# Mutating a nanobody against a STAS/SEC14 domain

The surface this nanobody covers is a stretch of β-strand, with an adjoining loop and helix, on a STAS/SEC14 domain-containing protein from Sphingomonadaceae.

Target: MQTASVHTSPDPSALSSRGVLTIAVDRVQNLIKVVGRGFWSVEHVAAHIREFEAVLIEARRSGQPSRTLVDLRDAPVQAPEVAGMLHTAMCRMYRPPERAAIIVASSLVKMQMKRGFNPATHGVFTSETAAELWLNAYHRAC

Starting binder: QVQLQESGGGLVQPGGSLRLSCAASGTTFINPNRGWYRQAPGKERELVASIGAAGSTNYAESVEGRFTISRDNVKNTLYLQMNSLKPEDTAMYYCRDYFTGSWGQGTQVTVSS

The predicted pose of the binder on its target:
């Protein structure tokens, strides 16, 4: 039996996916940022979820509630299995008062996506400015 | 407005080593997913190595065991340590920031006796 040596990478060519789904940490805004572009395979999404969880766990060690900005404006509608994996992971991984704001390209996608999330922890927007304001407003409500 | 600047290329004999650097400016990000690509004349640009936000790495089969990708988050600089260089490694080497989609202008590596 072969044990797979996994080098998890969001590089689409390394994962055979043509899309991008990748993470960065913004040290000035003190938040996790995710950008998605193109289409993602099940394998790429699984690797992304593992990497995001590692980033989130590390962020929690700072003692501050993590905040995440997810930019999907260049990502088309994904296959149902892929979308379901991401939805389940986002809903399961977050703990109040942690929040994620998701930016999408159209009001139709915004409306469809909002139905699937808990508004206490996830917001969906068509504007980066609106998403950032929502993330900051929650922080200040405390 | 990420700007990527590669350096460290040059002429080296087979079996030699080089260390490439890619300095990023115009960004507040730490730990962005980045990678090294290369393009030989008449060939498509191909992935050499990449590193994710959590530090996971991936290598093209042709360079695994010889090349090492790393980064310095304080300097916002990506590195590629290239050991045991072969003539087949001759190419223009490019840095990419996956988060912004930006490319550097490249640095030439030539492996020749």
């Amino acid at each position: 039996m072969q044990t797979a040596s996994v080098h998890t990478s969001p590089d689409p060519s390394a994962l055979s996916s043509r899309g991008v789904l990748t993470i960065a940490v913004d040290r000035v805004q003190n938040l996790i940022k995710v950008v998605g572009r193109g289409f993602w395979s099940v394998e790429h999404v699984a690797a992304h979820i593992r990497e995001f969880e590692a980033v989130l766990i590390e962020a929690r060690r700072s003692g501050q509630p993590s905040r995440t900005l997810v930019d999907l404006r260049d990502a088309p509608v994904q296959a149902p299995e892929v979308a379901g994996m991401l939805h389940t992971a986002m809903c399961r991984m977050y703990r109040p008062p942690e929040r994620a704001a998701i930016i999408v390209a159209s009001s139709l996608v915004k409306m469809q996506m909002k139905r699937g999330f808990n508004p206490a922890t996830h917001g969906v927007f068509t504007s980066e400015t609106a998403a950032e304001l929502w993330l900051n407003a929650y922080h200040r409500a405390c | 407005q990420v700007q990527l600047q590669e350096s460290g290329g040059g002429l080296v004999q087979p079996g030699g080593s080089l260390r490439l650097s890619c300095a990023a400016s115009g960004t507040t990000f730490i730990n962005p997913n980045r990678g090294w690509y290369r393009q030989a004349p008449g060939k498509e640009r191909e992935l050499v190595a990449s590193i994710g936000a959590a530090g996971s790495t991936n290598y093209a089969e042709s360079v695994e065991g010889r090349f090492t990708i790393s980064r310095d988050n304080v300097k916002n600089t990506l590195y590629l340590q290239m050991n045991s260089l072969k003539p087949e490694d001759t190419a223009m080497y490019y840095c990419r920031d996956y988060f912004t989609g930006s490319w550097g202008q490249g640095t030439q590596v030539t492996v020749s006796s």

The binder's CDR1 runs along target residues 22 to 28, CDR2 reaches the target's helical Glu51, and CDR3 meets its strand residues Lys33 to Arg37. Numbering is sequential along each chain, not by an antibody scheme. All structures and binding effects here are computed, not measured. Each trial mutates the parent sequence, meaning the best binder so far.

## Trial 1: Thr57→Asn

Would you expect Thr57→Asn to help the binder engage the target?

Result: No, it is predicted to hinder engagement severely. In CDR2, Thr57 only grazes the target's His7, and the variant has no reliable pose. So slight a contact does not explain the loss.

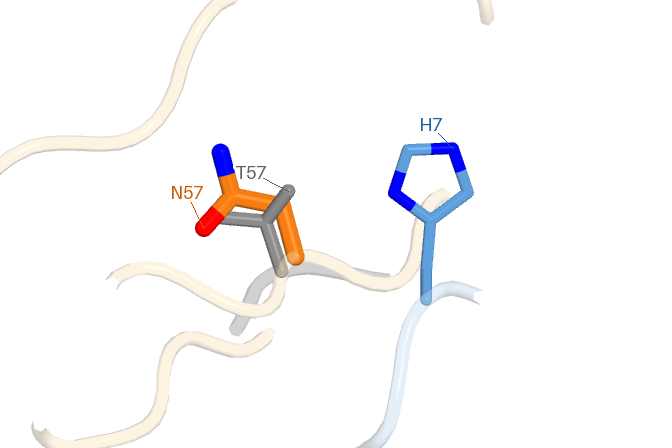
Thr57→Asn overlaid on the parent's pose near target His7, with the old side chain gray, the new orange and target residues blue. The close-ups each come from a single predicted structure, whose polar contacts are dashed; a bond that most other predictions lack is treated as absent in the text.

## Trial 2: Thr100→Val

Is binding enhanced by Thr100→Val?

Result: No, predicted binding is greatly diminished. Thr100, in CDR3, brushes the target's Arg37, while the valine variant cannot be placed with confidence. Valine keeps threonine's shape but lacks its hydroxyl, suggesting that polarity matters here.

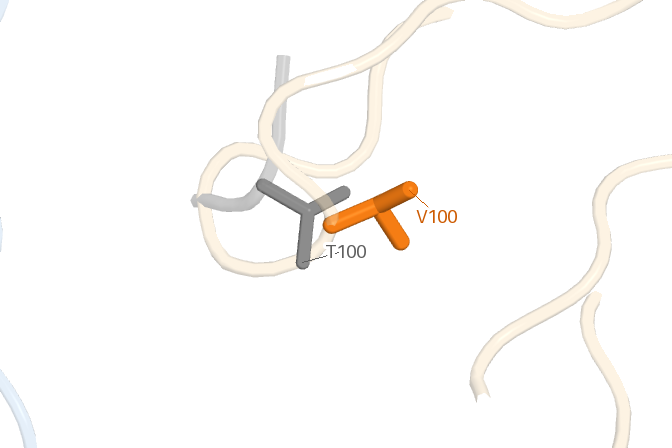
Thr100→Val, with no target residue close enough to draw.

## Trial 3: Asn33→Val

Is Asn33→Val harmful or helpful to the complex?

Result: Very harmful, by prediction. Asn33 of CDR1 hydrogen-bonds to the target's Thr22, and no dependable pose remains without it. Valine's side chain can offer no polar interaction in exchange, a plausible cause.

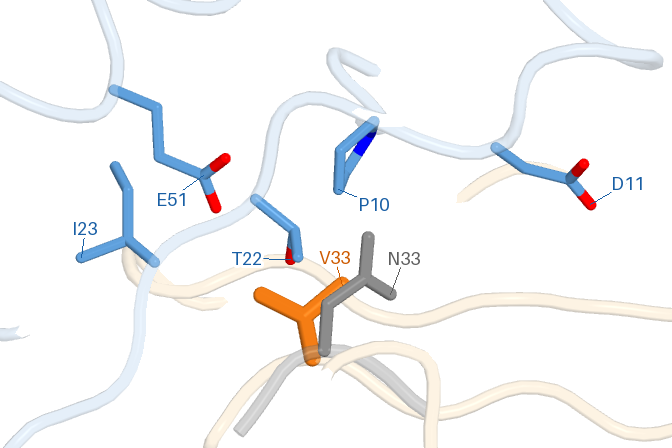
Asn33→Val overlaid on the parent's pose, near target Thr22, Ile23 and Glu51.

## Trial 4: Phe29→Tyr

After the Phe29→Tyr mutation, does binding go down?

Result: No, predicted binding stays level. The pose shifts, but either ring at this CDR1 position rests against the target's Ala24, Asp26 and Lys33. The added hydroxyl seems to earn nothing.

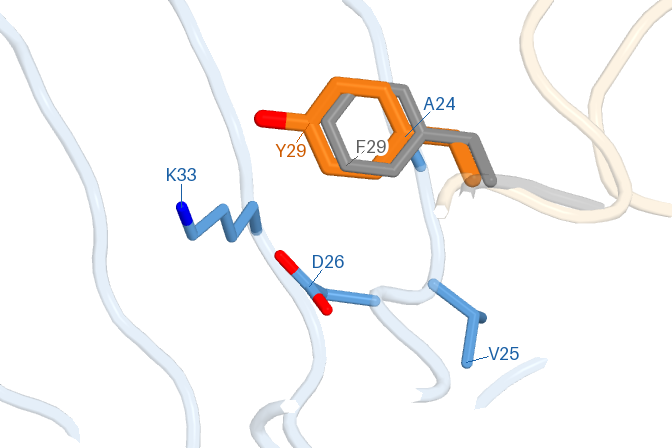
Phe29→Tyr by target Ala24, Asp26 and Lys33, with the parent overlaid on the new pose.

## Trial 5: Ala54→Tyr

Does Ala54→Tyr leave binding better or worse than in the parent sequence?

Result: Much worse, as modelled. The binder's Ala54, in CDR2, nestles against the target's Glu51 and hydrogen-bonds to it through the backbone. Tyrosine yields no convincing pose, perhaps because its ring cannot fit so near the helix.

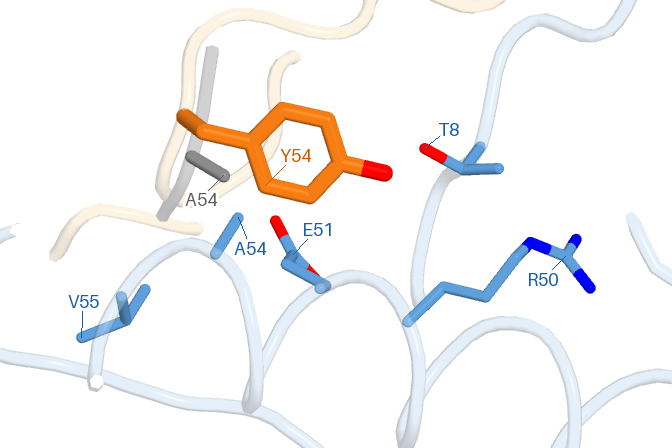
Ala54→Tyr overlaid on the parent's pose, near target Arg50, Glu51 and Val55.

## Trial 6: Gly101→Tyr

What is your view: does Gly101→Tyr make the binder stick better?

Result: No, it makes predicted binding worse. Gly101 of CDR3 lies just within reach of the target's Arg37, and the variant's placement is uncertain. The loop may need glycine's flexibility or small size.

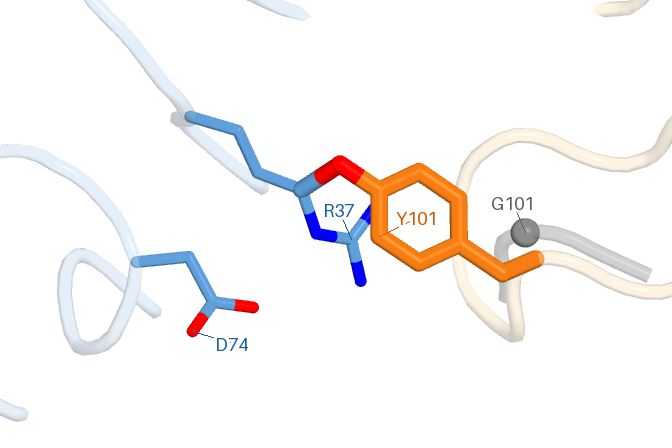
Gly101→Tyr near target Arg37 and Asp74.

## Trial 7: Phe99→Val

Should Phe99→Val help the binder engage the target?

Result: No, it is expected to hinder engagement. Phe99 of CDR3 spreads across the target's Thr22, Ala24, Lys33, Val34 and Val35, with a backbone hydrogen bond to Arg37. Valine gives no trustworthy pose and is probably too small to cover this patch.

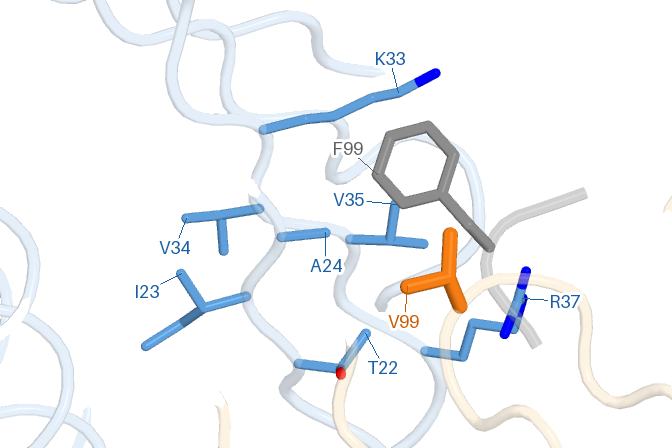
Phe99→Val beside target Thr22, Ala24, Lys33, Val34 and Val35.

## Trial 8: Asn31→Asp

Does the Asn31→Asp variant show enhanced binding?

Result: No, computed binding is sharply diminished. Asn31, in CDR1, skims the target's Ile23 and Ala24, and the aspartate variant finds no settled pose. Since the shape barely changes, the negative charge is the likely culprit.

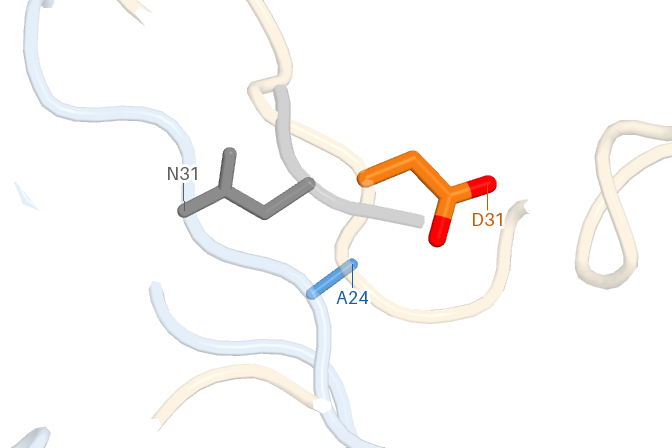
Asn31→Asp near target Ala24.

## Trial 9: Asn31→Leu

Is Asn31→Leu helpful or harmful?

Result: Neither; it is predicted to be roughly neutral. Leucine only brushes the target's Ala24. The binder's Phe99 gains packing against target Ile23, while its Tyr98 loses a backbone hydrogen bond to target Arg37. Position 31 apparently tolerates an uncharged replacement.

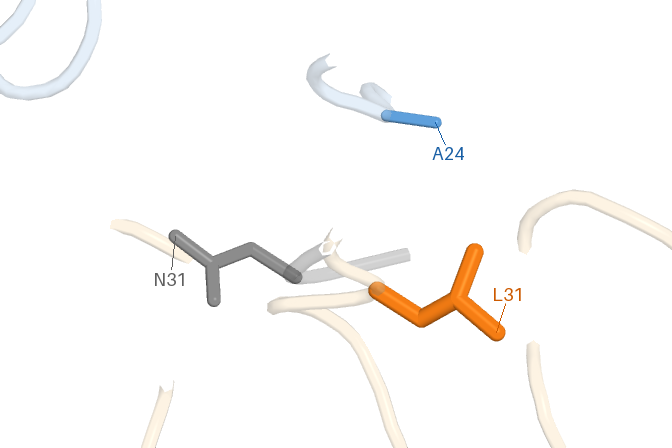
Asn31→Leu near target Ala24.

## Trial 10: Asn33→Ile

With Asn33→Ile, does binding fall?

Result: Yes, predicted binding falls steeply. Isoleucine cannot reproduce the hydrogen bond to the target's Thr22, and no reliable pose emerges. Together with valine, this suggests that branched hydrophobic side chains suit the position poorly.

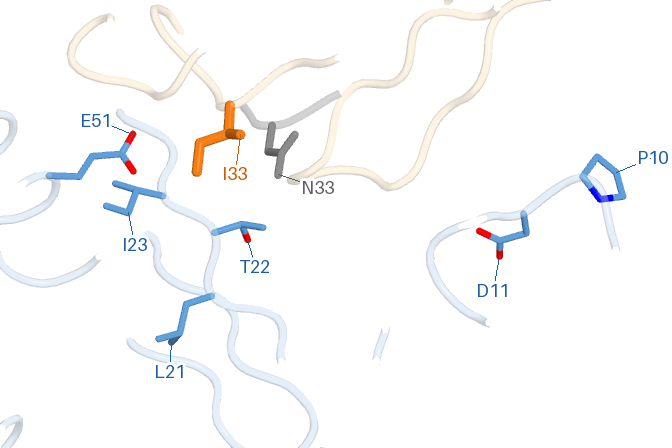
Asn33→Ile near target Thr22, Ile23 and Glu51.

## Trial 11: Gly52→Arg

Does Gly52→Arg leave the binder better or worse off than the parent sequence?

Result: Worse, in predicted binding. Gly52 of CDR2 makes glancing contact with the target's Glu51. Arginine could in principle pair with that carboxylate, yet the variant has no credible pose. There may be too little room.

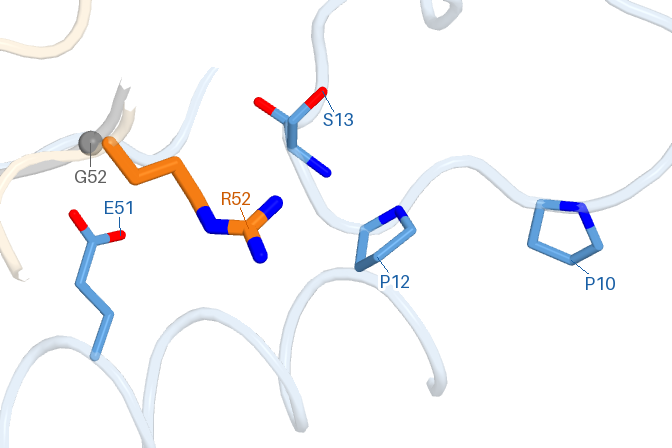
Gly52→Arg near target Pro10, Pro12, Ser13 and Glu51.

## Trial 12: Thr100→Ser

Would you say Thr100→Ser makes the binder stick better?

Result: Yes, it improves predicted binding. Like threonine, serine only grazes the target's Arg37, while the binder's Ala53 gains packing against target Glu51. Local contacts explain little, but given valine's result, the loop may prefer a hydroxyl without branching. This variant becomes the parent sequence.

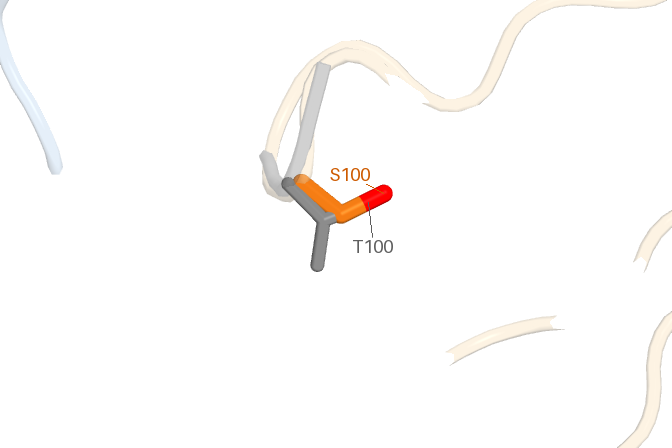
Thr100→Ser, with no target residue close enough to draw.

## Trial 13: Asn33→Arg

Would you expect Asn33→Arg to help engagement?

Result: Yes, the prediction is that it helps. Asparagine's hydrogen bond and packing with the target's Thr22 give way to a salt bridge with its Glu51. The pose shifts, and the binder's framework Trp103 now meets target Leu15. A long, positive side chain seems to reach a partner that valine and isoleucine cannot. Arg33 joins Ser100 in the parent sequence.

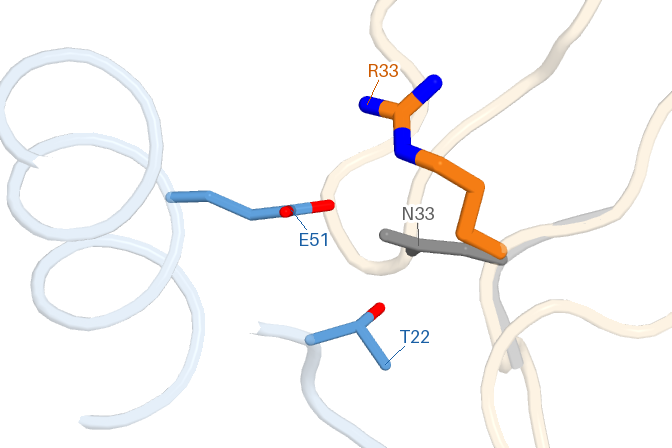
Asn33→Arg by target Thr22 and Glu51, with the parent overlaid on the new pose.

## Trial 14: Phe29→Leu

Is binding enhanced by Phe29→Leu?

Result: Yes, predicted binding is greatly enhanced. Leucine keeps the packing against the target's Ala24 and Asp26 but gives up Lys33, and the binder's Pro32 now settles against Ala24 too. Something smaller than either aromatic ring may let CDR1 sit more snugly on the strand. Leu29 is carried forward with Arg33 and Ser100.

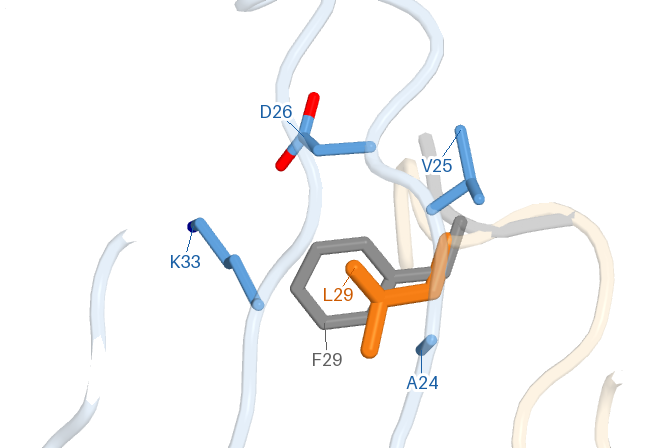
Phe29→Leu beside target Ala24, Val25, Asp26 and Lys33.

## Trial 15: Arg33→Gly

Is Arg33→Gly harmful or helpful to the complex?

Result: Very harmful, as computed. In the current parent, Arg33 only lightly touches the target's Thr22, Ile23 and Glu51, so the salt bridge is not a constant feature. Glycine loses the Glu51 contact, and binder Pro32 stops packing against target Ala24. Gains elsewhere, including a hydrogen bond from binder Glu64 to target His7, do not compensate. Arginine may also help hold CDR1 in shape.

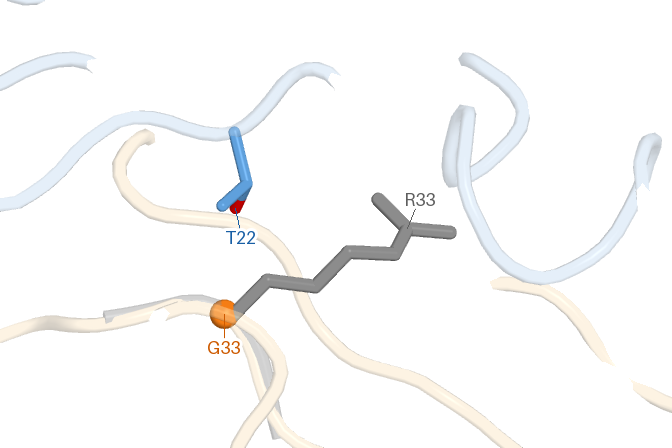
Arg33→Gly near target Thr22, with the parent overlaid on the new pose.

## Trial 16: Pro32→Met

After Pro32→Met, does binding go down?

Result: Yes, predicted binding drops. Proline rests on the target's Ala24, whereas methionine merely skims Ile23 and Ala24. The neighbouring binder Asn31 loses both its packing against target Val25 and its hydrogen bond to that residue's backbone. This seems to outweigh new packing by the binder's Ala53 and Phe99. Proline's rigidity probably keeps CDR1 aligned.

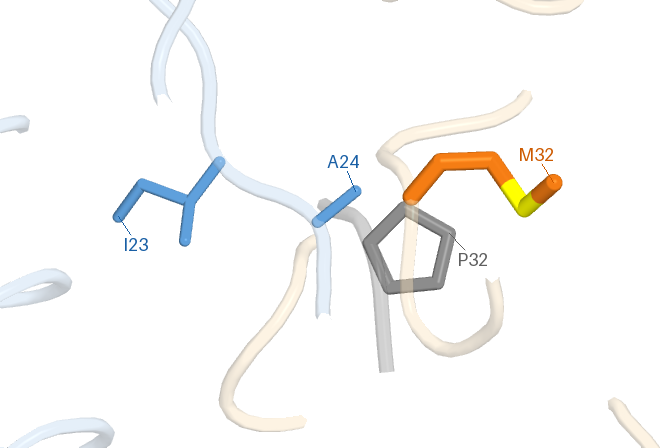
Pro32→Met near target Ile23 and Ala24.

## Trial 17: Ile30→Val

Does Ile30→Val bind better or worse than the parent sequence?

Result: Neither; predicted binding looks about equal. Valine loses the packing against the target's Val25, but keeps the backbone-to-backbone hydrogen bond with it and still leans on target Arg27. The main chain may matter more at this CDR1 position than one extra carbon.

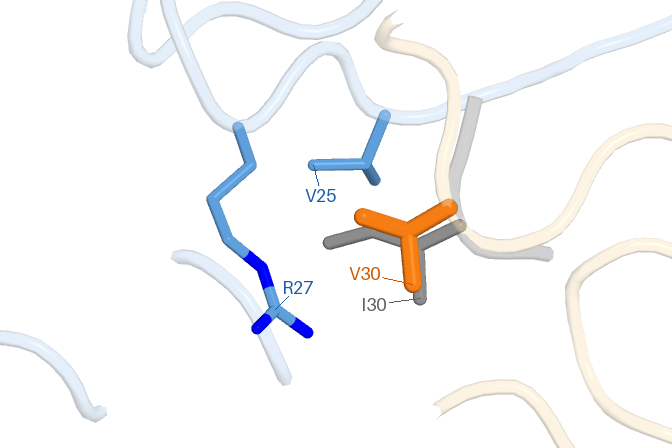
Ile30→Val beside target Val25 and Arg27.

## Trial 18: Ala54→Leu

What do you think: does Ala54→Leu make the binder stick better?

Result: No, it makes predicted binding far worse. Leucine presses against the target's own Ala54 and Val55, but the backbone hydrogen bond to target Glu51 disappears, and binder Ala53 loses its packing against target Ile23. As with tyrosine, bulk seems to unseat CDR2.

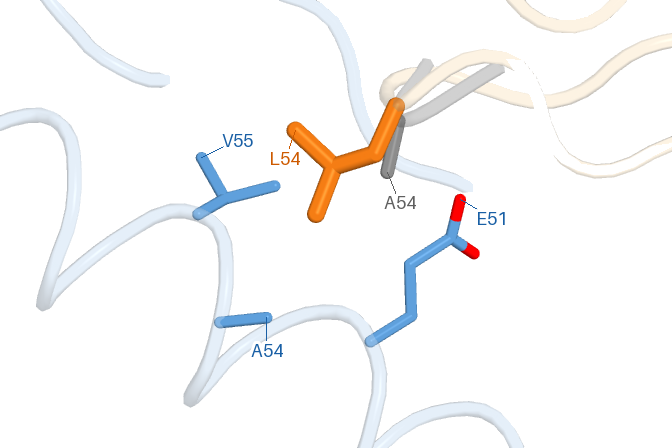
Ala54→Leu by target Glu51, Ala54 and Val55, with the parent overlaid on the new pose.

## What this target wants from a binder

The best design carries Phe29→Leu/Asn33→Arg/Thr100→Ser. It is predicted to bind far better than the starting nanobody, with a confidently modelled interface.

Best sequence: QVQLQESGGGLVQPGGSLRLSCAASGTTLINPRRGWYRQAPGKERELVASIGAAGSTNYAESVEGRFTISRDNVKNTLYLQMNSLKPEDTAMYYCRDYFSGSWGQGTQVTVSS

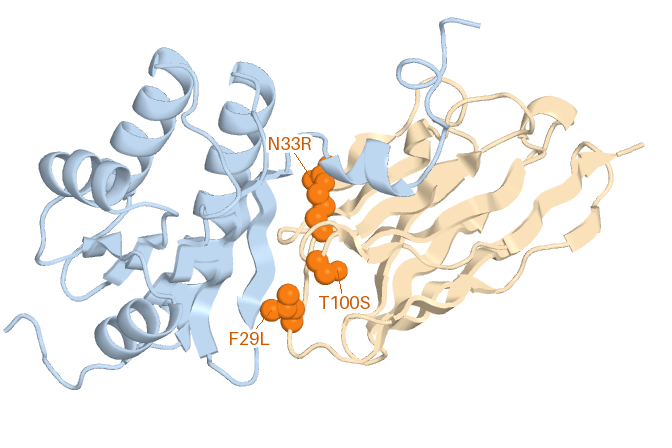
The final complex, with the target pale blue, the binder pale orange and the mutated side chains as orange spheres.

The predictions favor a CDR1 lying closely along the target's Ala24 to Val28, held by backbone hydrogen bonds from binder positions 28 and 30. In that loop they prefer leucine over an aromatic ring at 29, isoleucine or valine at 30, an uncharged residue at 31, proline at 32 and arginine at 33, near the target's Glu51.

In CDR2 they favor small residues, with Gly52 retained and the backbones of Ala53 and Ala54 bonding to target Glu51. In CDR3 they favor the broad ring of Phe99 across the target's strands, followed by Ser100 and Gly101. The binder's framework residues Gln39, Arg45 and Trp103 add contacts around the target's Pro10 to Ser16, though none is tested by mutation.

The changes to avoid, by these predictions, are bulk at binder positions 52, 54 or 101, negative charge at 31, methionine at 32, glycine or a branched hydrophobic residue at 33, asparagine at 57, and valine at 99 or 100.